The target is a glycerol dehydratase reactivase beta/small subunit family protein from Clostridiaceae.

Target sequence: MKTKRPVIKVFVTKTSEAFLKEVLAGIEEEGVLYEVESCEYGSAKDLATIAAAESLLETGIGIDKEFACITICKLPKNSALQSYSCLDNAQLRLAGSNAARIIKGLPLKY

Starting nanobody, numbered sequentially along the chain: QVQLAESGGGLVQPGGSLRLSCSASGGDSRALWNGWYRQAPGKQRELVASIPFIRRGRTNYADSVKGRFTISRDNVEKRVYLEMNNLKPEDTAVYYCNAIFSGDQYWGQGTQVTVSS

In silico complex, binder last:
């Protein structure tokens, strides 16, 4: 019998996997667990939204060629979105660390 | 604008079965992801099952329904189903269809499922 773990879900398009390393490092430095899924298509916003819907932590990250997006989905309707540019490794690091800090109730970094 | 409609709810005895159906009207194309949620009186709405279309074979189920419920999609009729077997009183809730299309998330109005002796 398999039970689901409370993790941040990270969905990434196959063509954008190069951006994962920095995002995951951001999550890891904050000490939160994650699971990664590779997707065939989807915008960062849409992927983050789906990831949050499937996450027990209600937090998802979506990554496409341009952005890493965080979505927090607290039902019935509460959803918040933040976007970070893939052009900048510091932004990618912030996407990961801030997703984790939201979980921990800590202030976001800049 | 997309509208979702659920059907198939009702009253059933413990151990019984129901099949919920969700249809989408308006808008274009198929969803990127479909989900079924439920909400029992006094409880938070919870994800029961989901089926994504952004990748293959990744249906997801709440632990409380694994092995009893099955989500599926009929691409010809553009309907999403939730087959519910071996129903228990704890499954009593309003069940909501949810879909994510590019850019937006949509909800149905819900269908009542009551499992009672």
């Amino acid at each position: 019998m398999k039970t689901k773990r409370p993790v941040i879900k990270v969905f990434v398009t196959k063509t954008s996997e190069a951006f994962l390393k920095e995002v995951l490092a951001g999550i890891e430095e904050e000490g939160v667990l994650y699971e990664v899924e590779s997707c065939e298509y989807g915008s960062a916003k849409d992927l983050a939204t789906i990831a949050a819907a499937e996450s027990l932590l209600e937090t998802g990250i979506g990554i496409d060629k341009e952005f890493a997006c965080i979505t927090i989905c607290k039902l019935p309707k509460n959803s918040a979105l933040q976007s970070y540019s893939c052009l900048d490794n510091a932004q990618l690091r912030l996407a990961g660390s801030n997703a984790a800090r939201i979980i921990k109730g800590l202030p976001l970094k800049y | 604008q997309v509208q979702l409609a659920e059907s198939g709810g009702g009253l059933v005895q413990p151990g019984g079965s129901l099949r919920l159906s969700c249809s989408a009207s308006g808008g274009d194309s198929r969803a990127l992801w479909n989900g079924w949620y439920r909400q029992a009186p006094g409880k938070q709405r919870e994800l029961v099952a989901s089926i994504p279309f952004i990748r293959r074979g990744r249906t997801n189920y709440a632990d409380s329904v694994k092995g009893r419920f099955t989500i599926s999609r009929d691409n010809v009729e553009k309907r999403v189903y939730l087959e519910m077997n071996n129903l228990k009183p704890e499954d009593t809730a309003v069940y909501y269809c949810n879909a994510i299309f590019s850019g937006d998330q949509y909800w149905g109005q819900g269908t009542q499922v009551t499992v009672s002796s």

All structures and effects described here come from computation, and none has been measured in the laboratory.

The first mutant carries R56G in CDR2 of the nanobody, and its predicted affinity is lower than that of the starting design, which remains the template. R56 has no steady contact with the target, yet with glycine the complex can no longer be modelled reliably. No lost contact explains this, although glycine may make the loop too flexible.

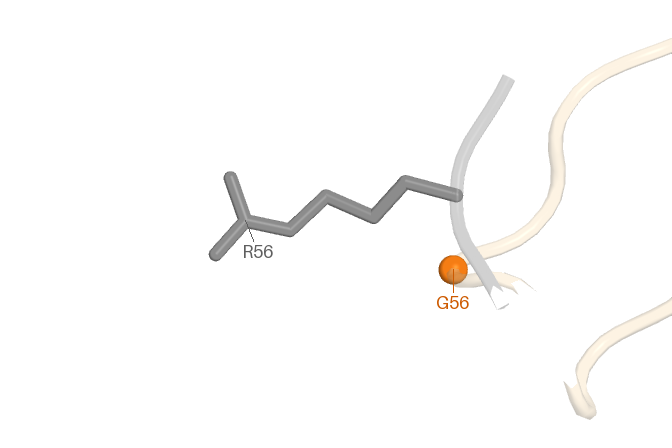
Position 56 in R56G, with no target residue near enough to draw; close-ups show old side chains in gray, new ones in orange and target residues in blue. Only one of the repeated predictions is pictured each time, with dashes for its possible hydrogen bonds; the description keeps to bonds found in a majority of the models.

With I100Y, in CDR3, predicted affinity is much lower. I100 packs against T49 and I50 on a target helix, whereas the tyrosine mutant finds no convincing binding position. A long, rigid aromatic side chain probably does not fit where the compact isoleucine sits.

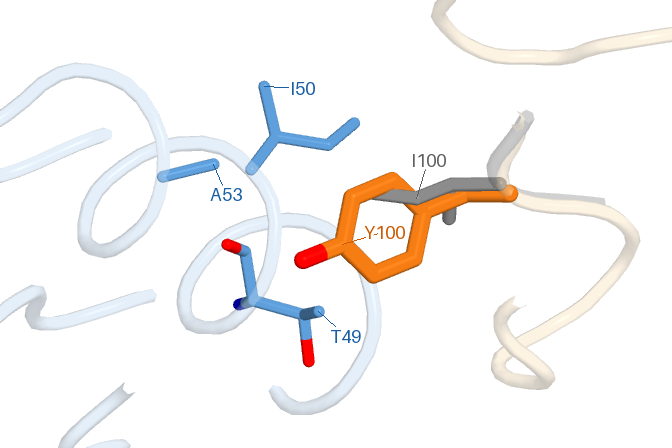
I100Y laid onto the template's pose, beside target T49, I50 and A53.

Combining I54K and R55N in CDR2 with G103N in CDR3 also lowers predicted affinity sharply, and leaves the pose uncertain. In the template, I54 packs against target F11, C39, Y41 and I50 and forms a backbone hydrogen bond with E40. R55 lies against F11 and E37 and makes salt bridges to E37 and E54, while the backbone of G103 hydrogen-bonds to D46. A charge in a hydrophobic site and the removal of salt bridges could both be costly, but their effects cannot be separated from each other or from G103N.

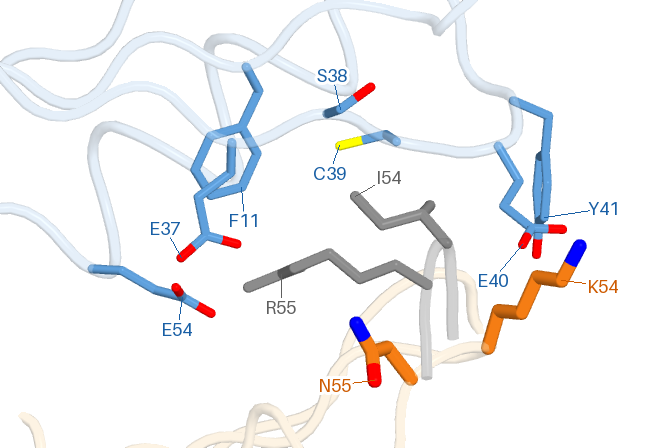
I54K and R55N laid onto the template's pose, with target F11, E37 to Y41, and E54.

The CDR2 change P52N gives higher predicted affinity and enters the template. Proline makes no lasting contact, whereas the asparagine amide donates a hydrogen bond to target E54, a residue also bonded by the binder's W33. Nearby, R56 now packs against target E40, and the backbone of F53 loses its hydrogen bond to target Y41. The new polar contact and the loop's adjustment seem to outweigh that loss.

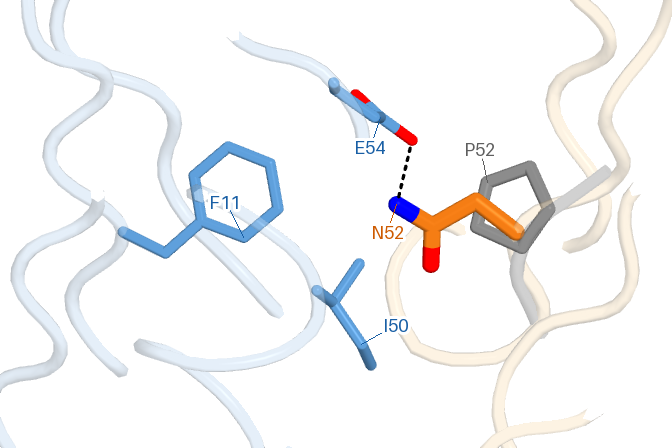
P52N with target F11, I50 and E54.

Predicted affinity falls steeply with G103I. Isoleucine keeps the backbone hydrogen bond to target D46 and adds packing against K45. The binder's I54 also reaches L47 and its S102 gains a hydrogen bond to D46, but L32 in CDR1 loses its packing on target Y41. The added contacts evidently do not compensate, perhaps because a branched side chain strains a loop conformation that glycine adopts easily.

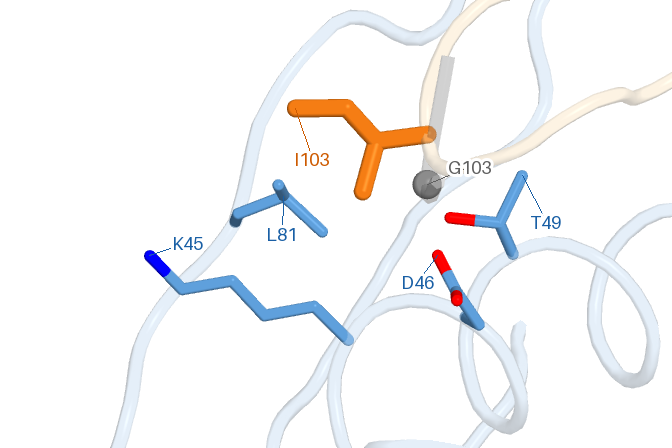
G103I with target K45, D46, T49 and L81.

I54V raises predicted affinity, and the mutant becomes the template. Valine retains the packing against target C39, Y41 and I50 and the backbone hydrogen bond with E40, and it also touches L47. Being one carbon smaller but still branched and hydrophobic, it may settle more comfortably into this site.

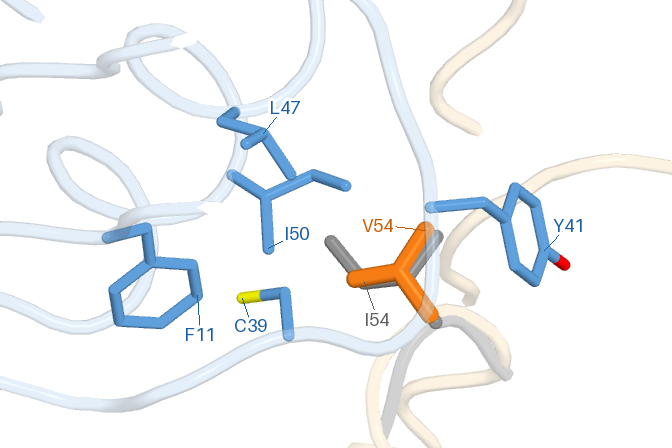
I54V among target F11, C39, Y41, L47 and I50.

Next door, F53P has a much lower predicted affinity. Both phenylalanine and proline only graze target Y41, so direct contact explains little. The binder's R55 gains a salt bridge to E54, while L32 again comes away from Y41. Proline restricts the backbone and may distort the loop just ahead of V54.

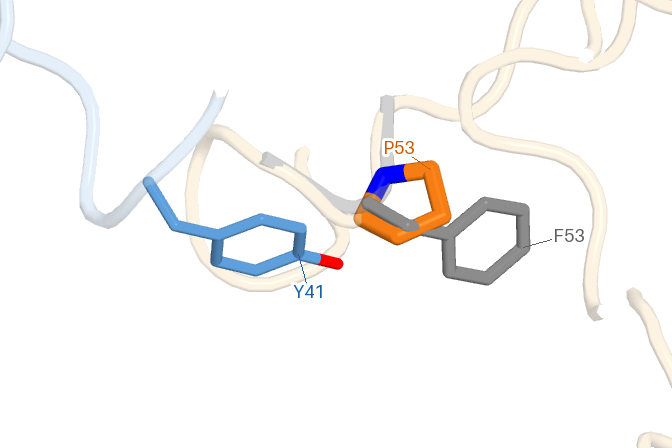
F53P beside target Y41.

For N52R, predicted affinity is far below the template's. Arginine replaces the hydrogen bond to target E54 with salt bridges to E37 and E54 and packs on F11, and the binder's R58 also pairs with E37. However, V54 loses both its packing on C39 and its backbone bond with E40, and L32 loses Y41. The long side chain appears to win its charge pairs by displacing contacts that matter more.

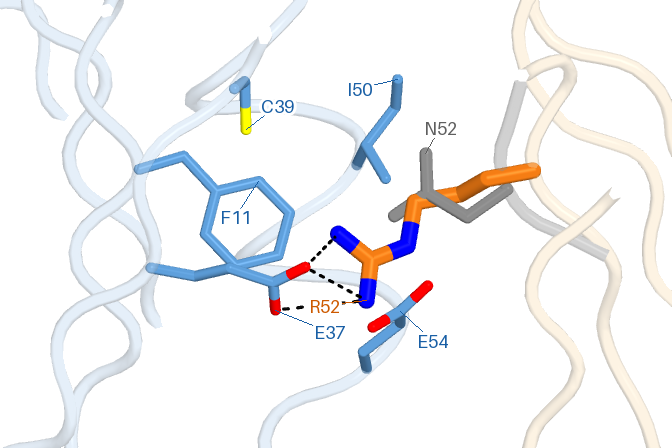
N52R with target F11, E37, C39, I50 and E54.

A mutant with L32F, F53I and G103K shows a large drop in predicted affinity and has no well-defined pose. In the template, L32 packs against target Y41 and D46, F53 hardly meets Y41, and the G103 backbone bonds to D46 and T49. Replacing the glycine is a plausible cause, given G103I, but the bulkier ring at 32 or the branching at 53 could also contribute.

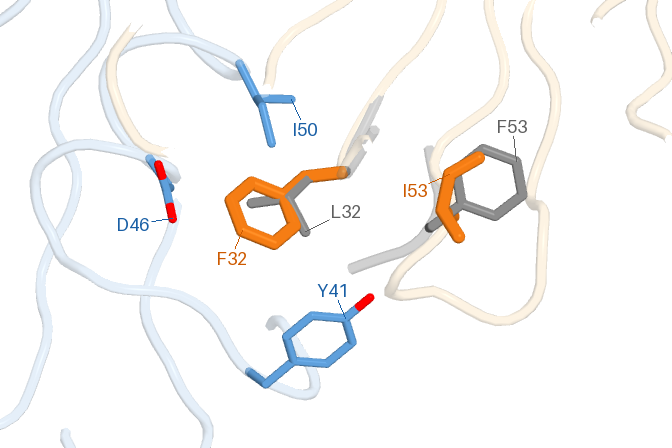
L32F and F53I laid onto the template's pose, with target Y41, D46 and I50.

R56S leaves predicted affinity essentially unchanged, and the template keeps arginine. R56 packs against target E40 and forms a salt bridge with it, but also lies near the positive charge of K14. Serine makes a simple hydrogen bond to E40, so the lost attraction may be offset by the lost repulsion.

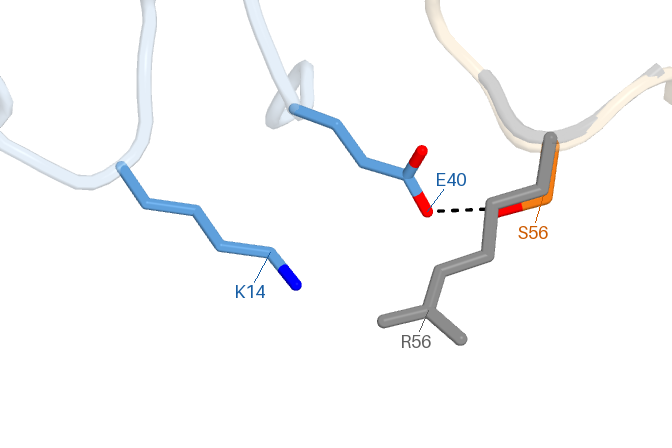
R56S with target K14 and E40.

With V54F, predicted affinity is far lower. Valine fits among target C39, Y41, L47 and I50 while bonding to the E40 backbone, but no dependable pose emerges for phenylalanine. Together with the result for I54V, this suggests a hydrophobic site with little room to spare.

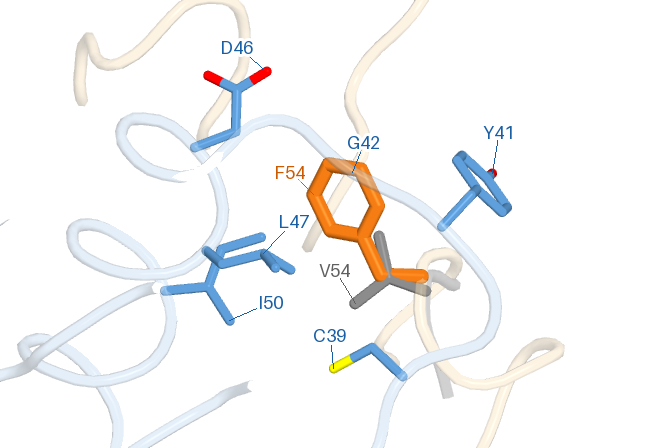
V54F with target C39, Y41, G42, D46, L47 and I50.

Together, F53L, S102D and D104N yield higher predicted affinity, and all three pass into the template. L53, like phenylalanine, only brushes target Y41. In CDR3, D102 keeps the backbone hydrogen bond that serine makes to D46, and neither residue at 104 holds a steady contact. The contacts therefore do not explain the gain, and no single change can be credited.

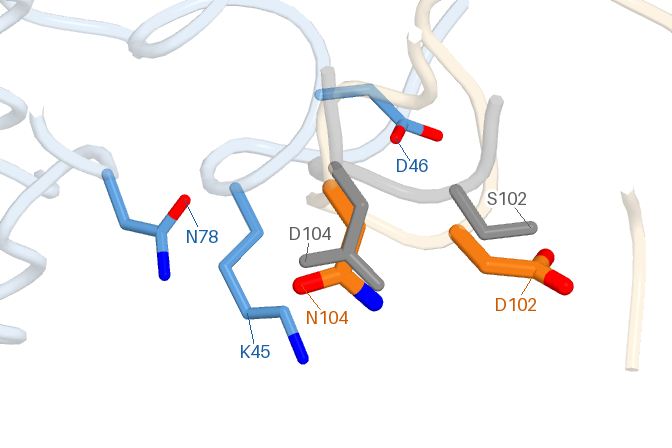
S102D and D104N with target K45, D46 and N78.

Predicted affinity stays about level with R58K, which is not adopted. R58, in CDR2, forms a salt bridge with target E37 in the starting design but has no persistent contact in the present template. Lysine has none either and preserves the charge, consistent with the neutral result.

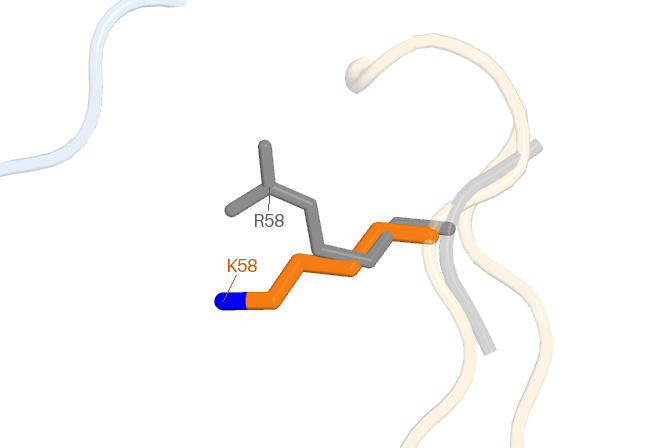
R58K, with no target residue close enough to be drawn.

The combination of L32I, L53E and I100V has a markedly lower predicted affinity. I32 still packs on target D46 but exchanges Y41 for I50. E53 remains at the fringe of Y41, and V100 keeps the contacts with T49 and I50. The loss of Y41 packing recalls other weakened mutants, although a new negative charge near an acidic surface or a smaller side chain at 100 may share the blame.

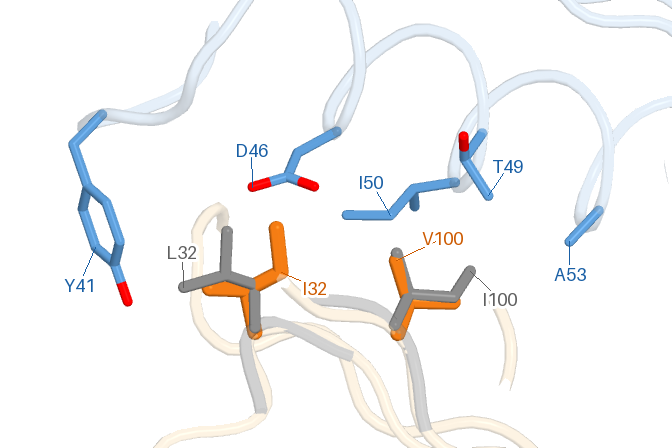
I100V and L32I with target Y41, D46, T49, I50 and A53.

I100W brings a severe fall in predicted affinity. The isoleucine's packing on target T49 and I50 gives way to a complex that cannot be placed with confidence. As with tyrosine, the ring is probably too large for this spot against the helix.

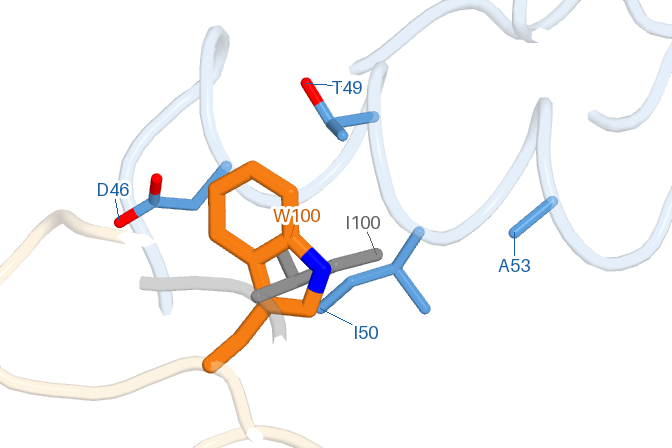
I100W with target D46, T49, I50 and A53.

Made on the current template, R56S again has little effect on predicted affinity and is not kept. Serine gives up the salt bridge to target E40, avoids the like charge of K14, and this time scarcely touches E40. Contact with E40 from this side chain thus seems dispensable.

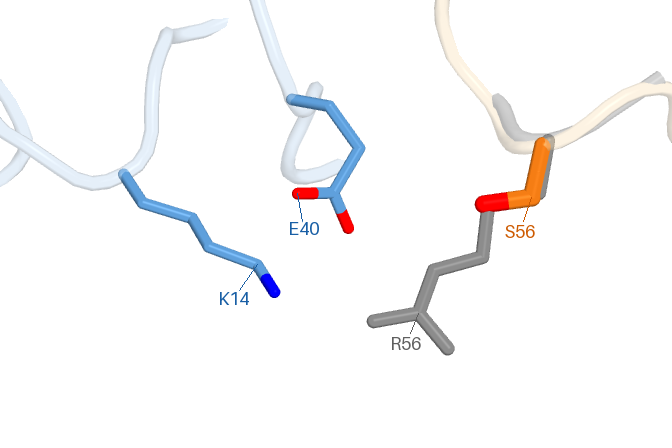
R56S near target K14 and E40.

The best design carries P52N, F53L, I54V, S102D and D104N. Its interface is modelled with confidence, and its predicted affinity is much higher than that of the starting nanobody.

Final sequence: QVQLAESGGGLVQPGGSLRLSCSASGGDSRALWNGWYRQAPGKQRELVASINLVRRGRTNYADSVKGRFTISRDNVEKRVYLEMNNLKPEDTAVYYCNAIFDGNQYWGQGTQVTVSS

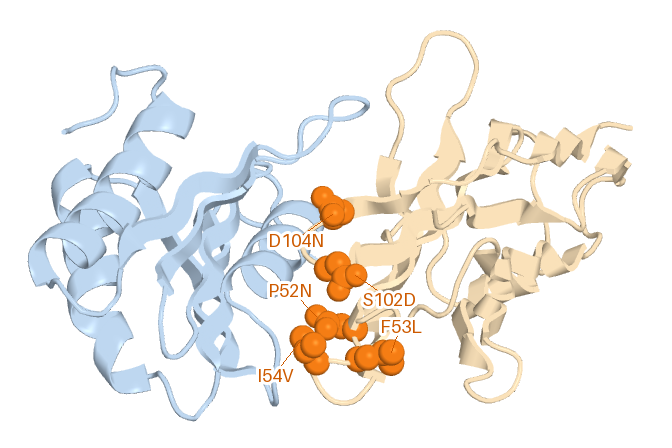
The whole final complex, with the target in pale blue, the binder in pale orange and the side chains that differ from the start as orange spheres.

The predictions favor a binder that meets this target with compact, closely fitting side chains. Binder position 54 does best with valine, packed among target C39, Y41, L47 and I50 with its backbone bonded to E40. Isoleucine suits position 100 against T49 and I50. Leucine at 32 covers Y41 and D46, and the loss of its Y41 contact repeatedly accompanies lower predicted affinity. Around these, a short polar asparagine at 52 bonds to target E54, R55 pairs with E37, and the backbones of residues 102 and 103 bond to D46, with glycine preferred at 103. W33 on the target helix and the framework residues Y37, R45 and W107 on target L75 complete the interface, although none of these four was varied.

Position 56 accepts serine and position 58 accepts lysine with little predicted effect. The models disfavor aromatic rings at 54 and 100, arginine at 52, proline at 53, glycine at 56 and a bulky replacement for G103. Extra salt bridges or packing are not expected to help when they come at the expense of the contacts made by binder positions 32 and 54.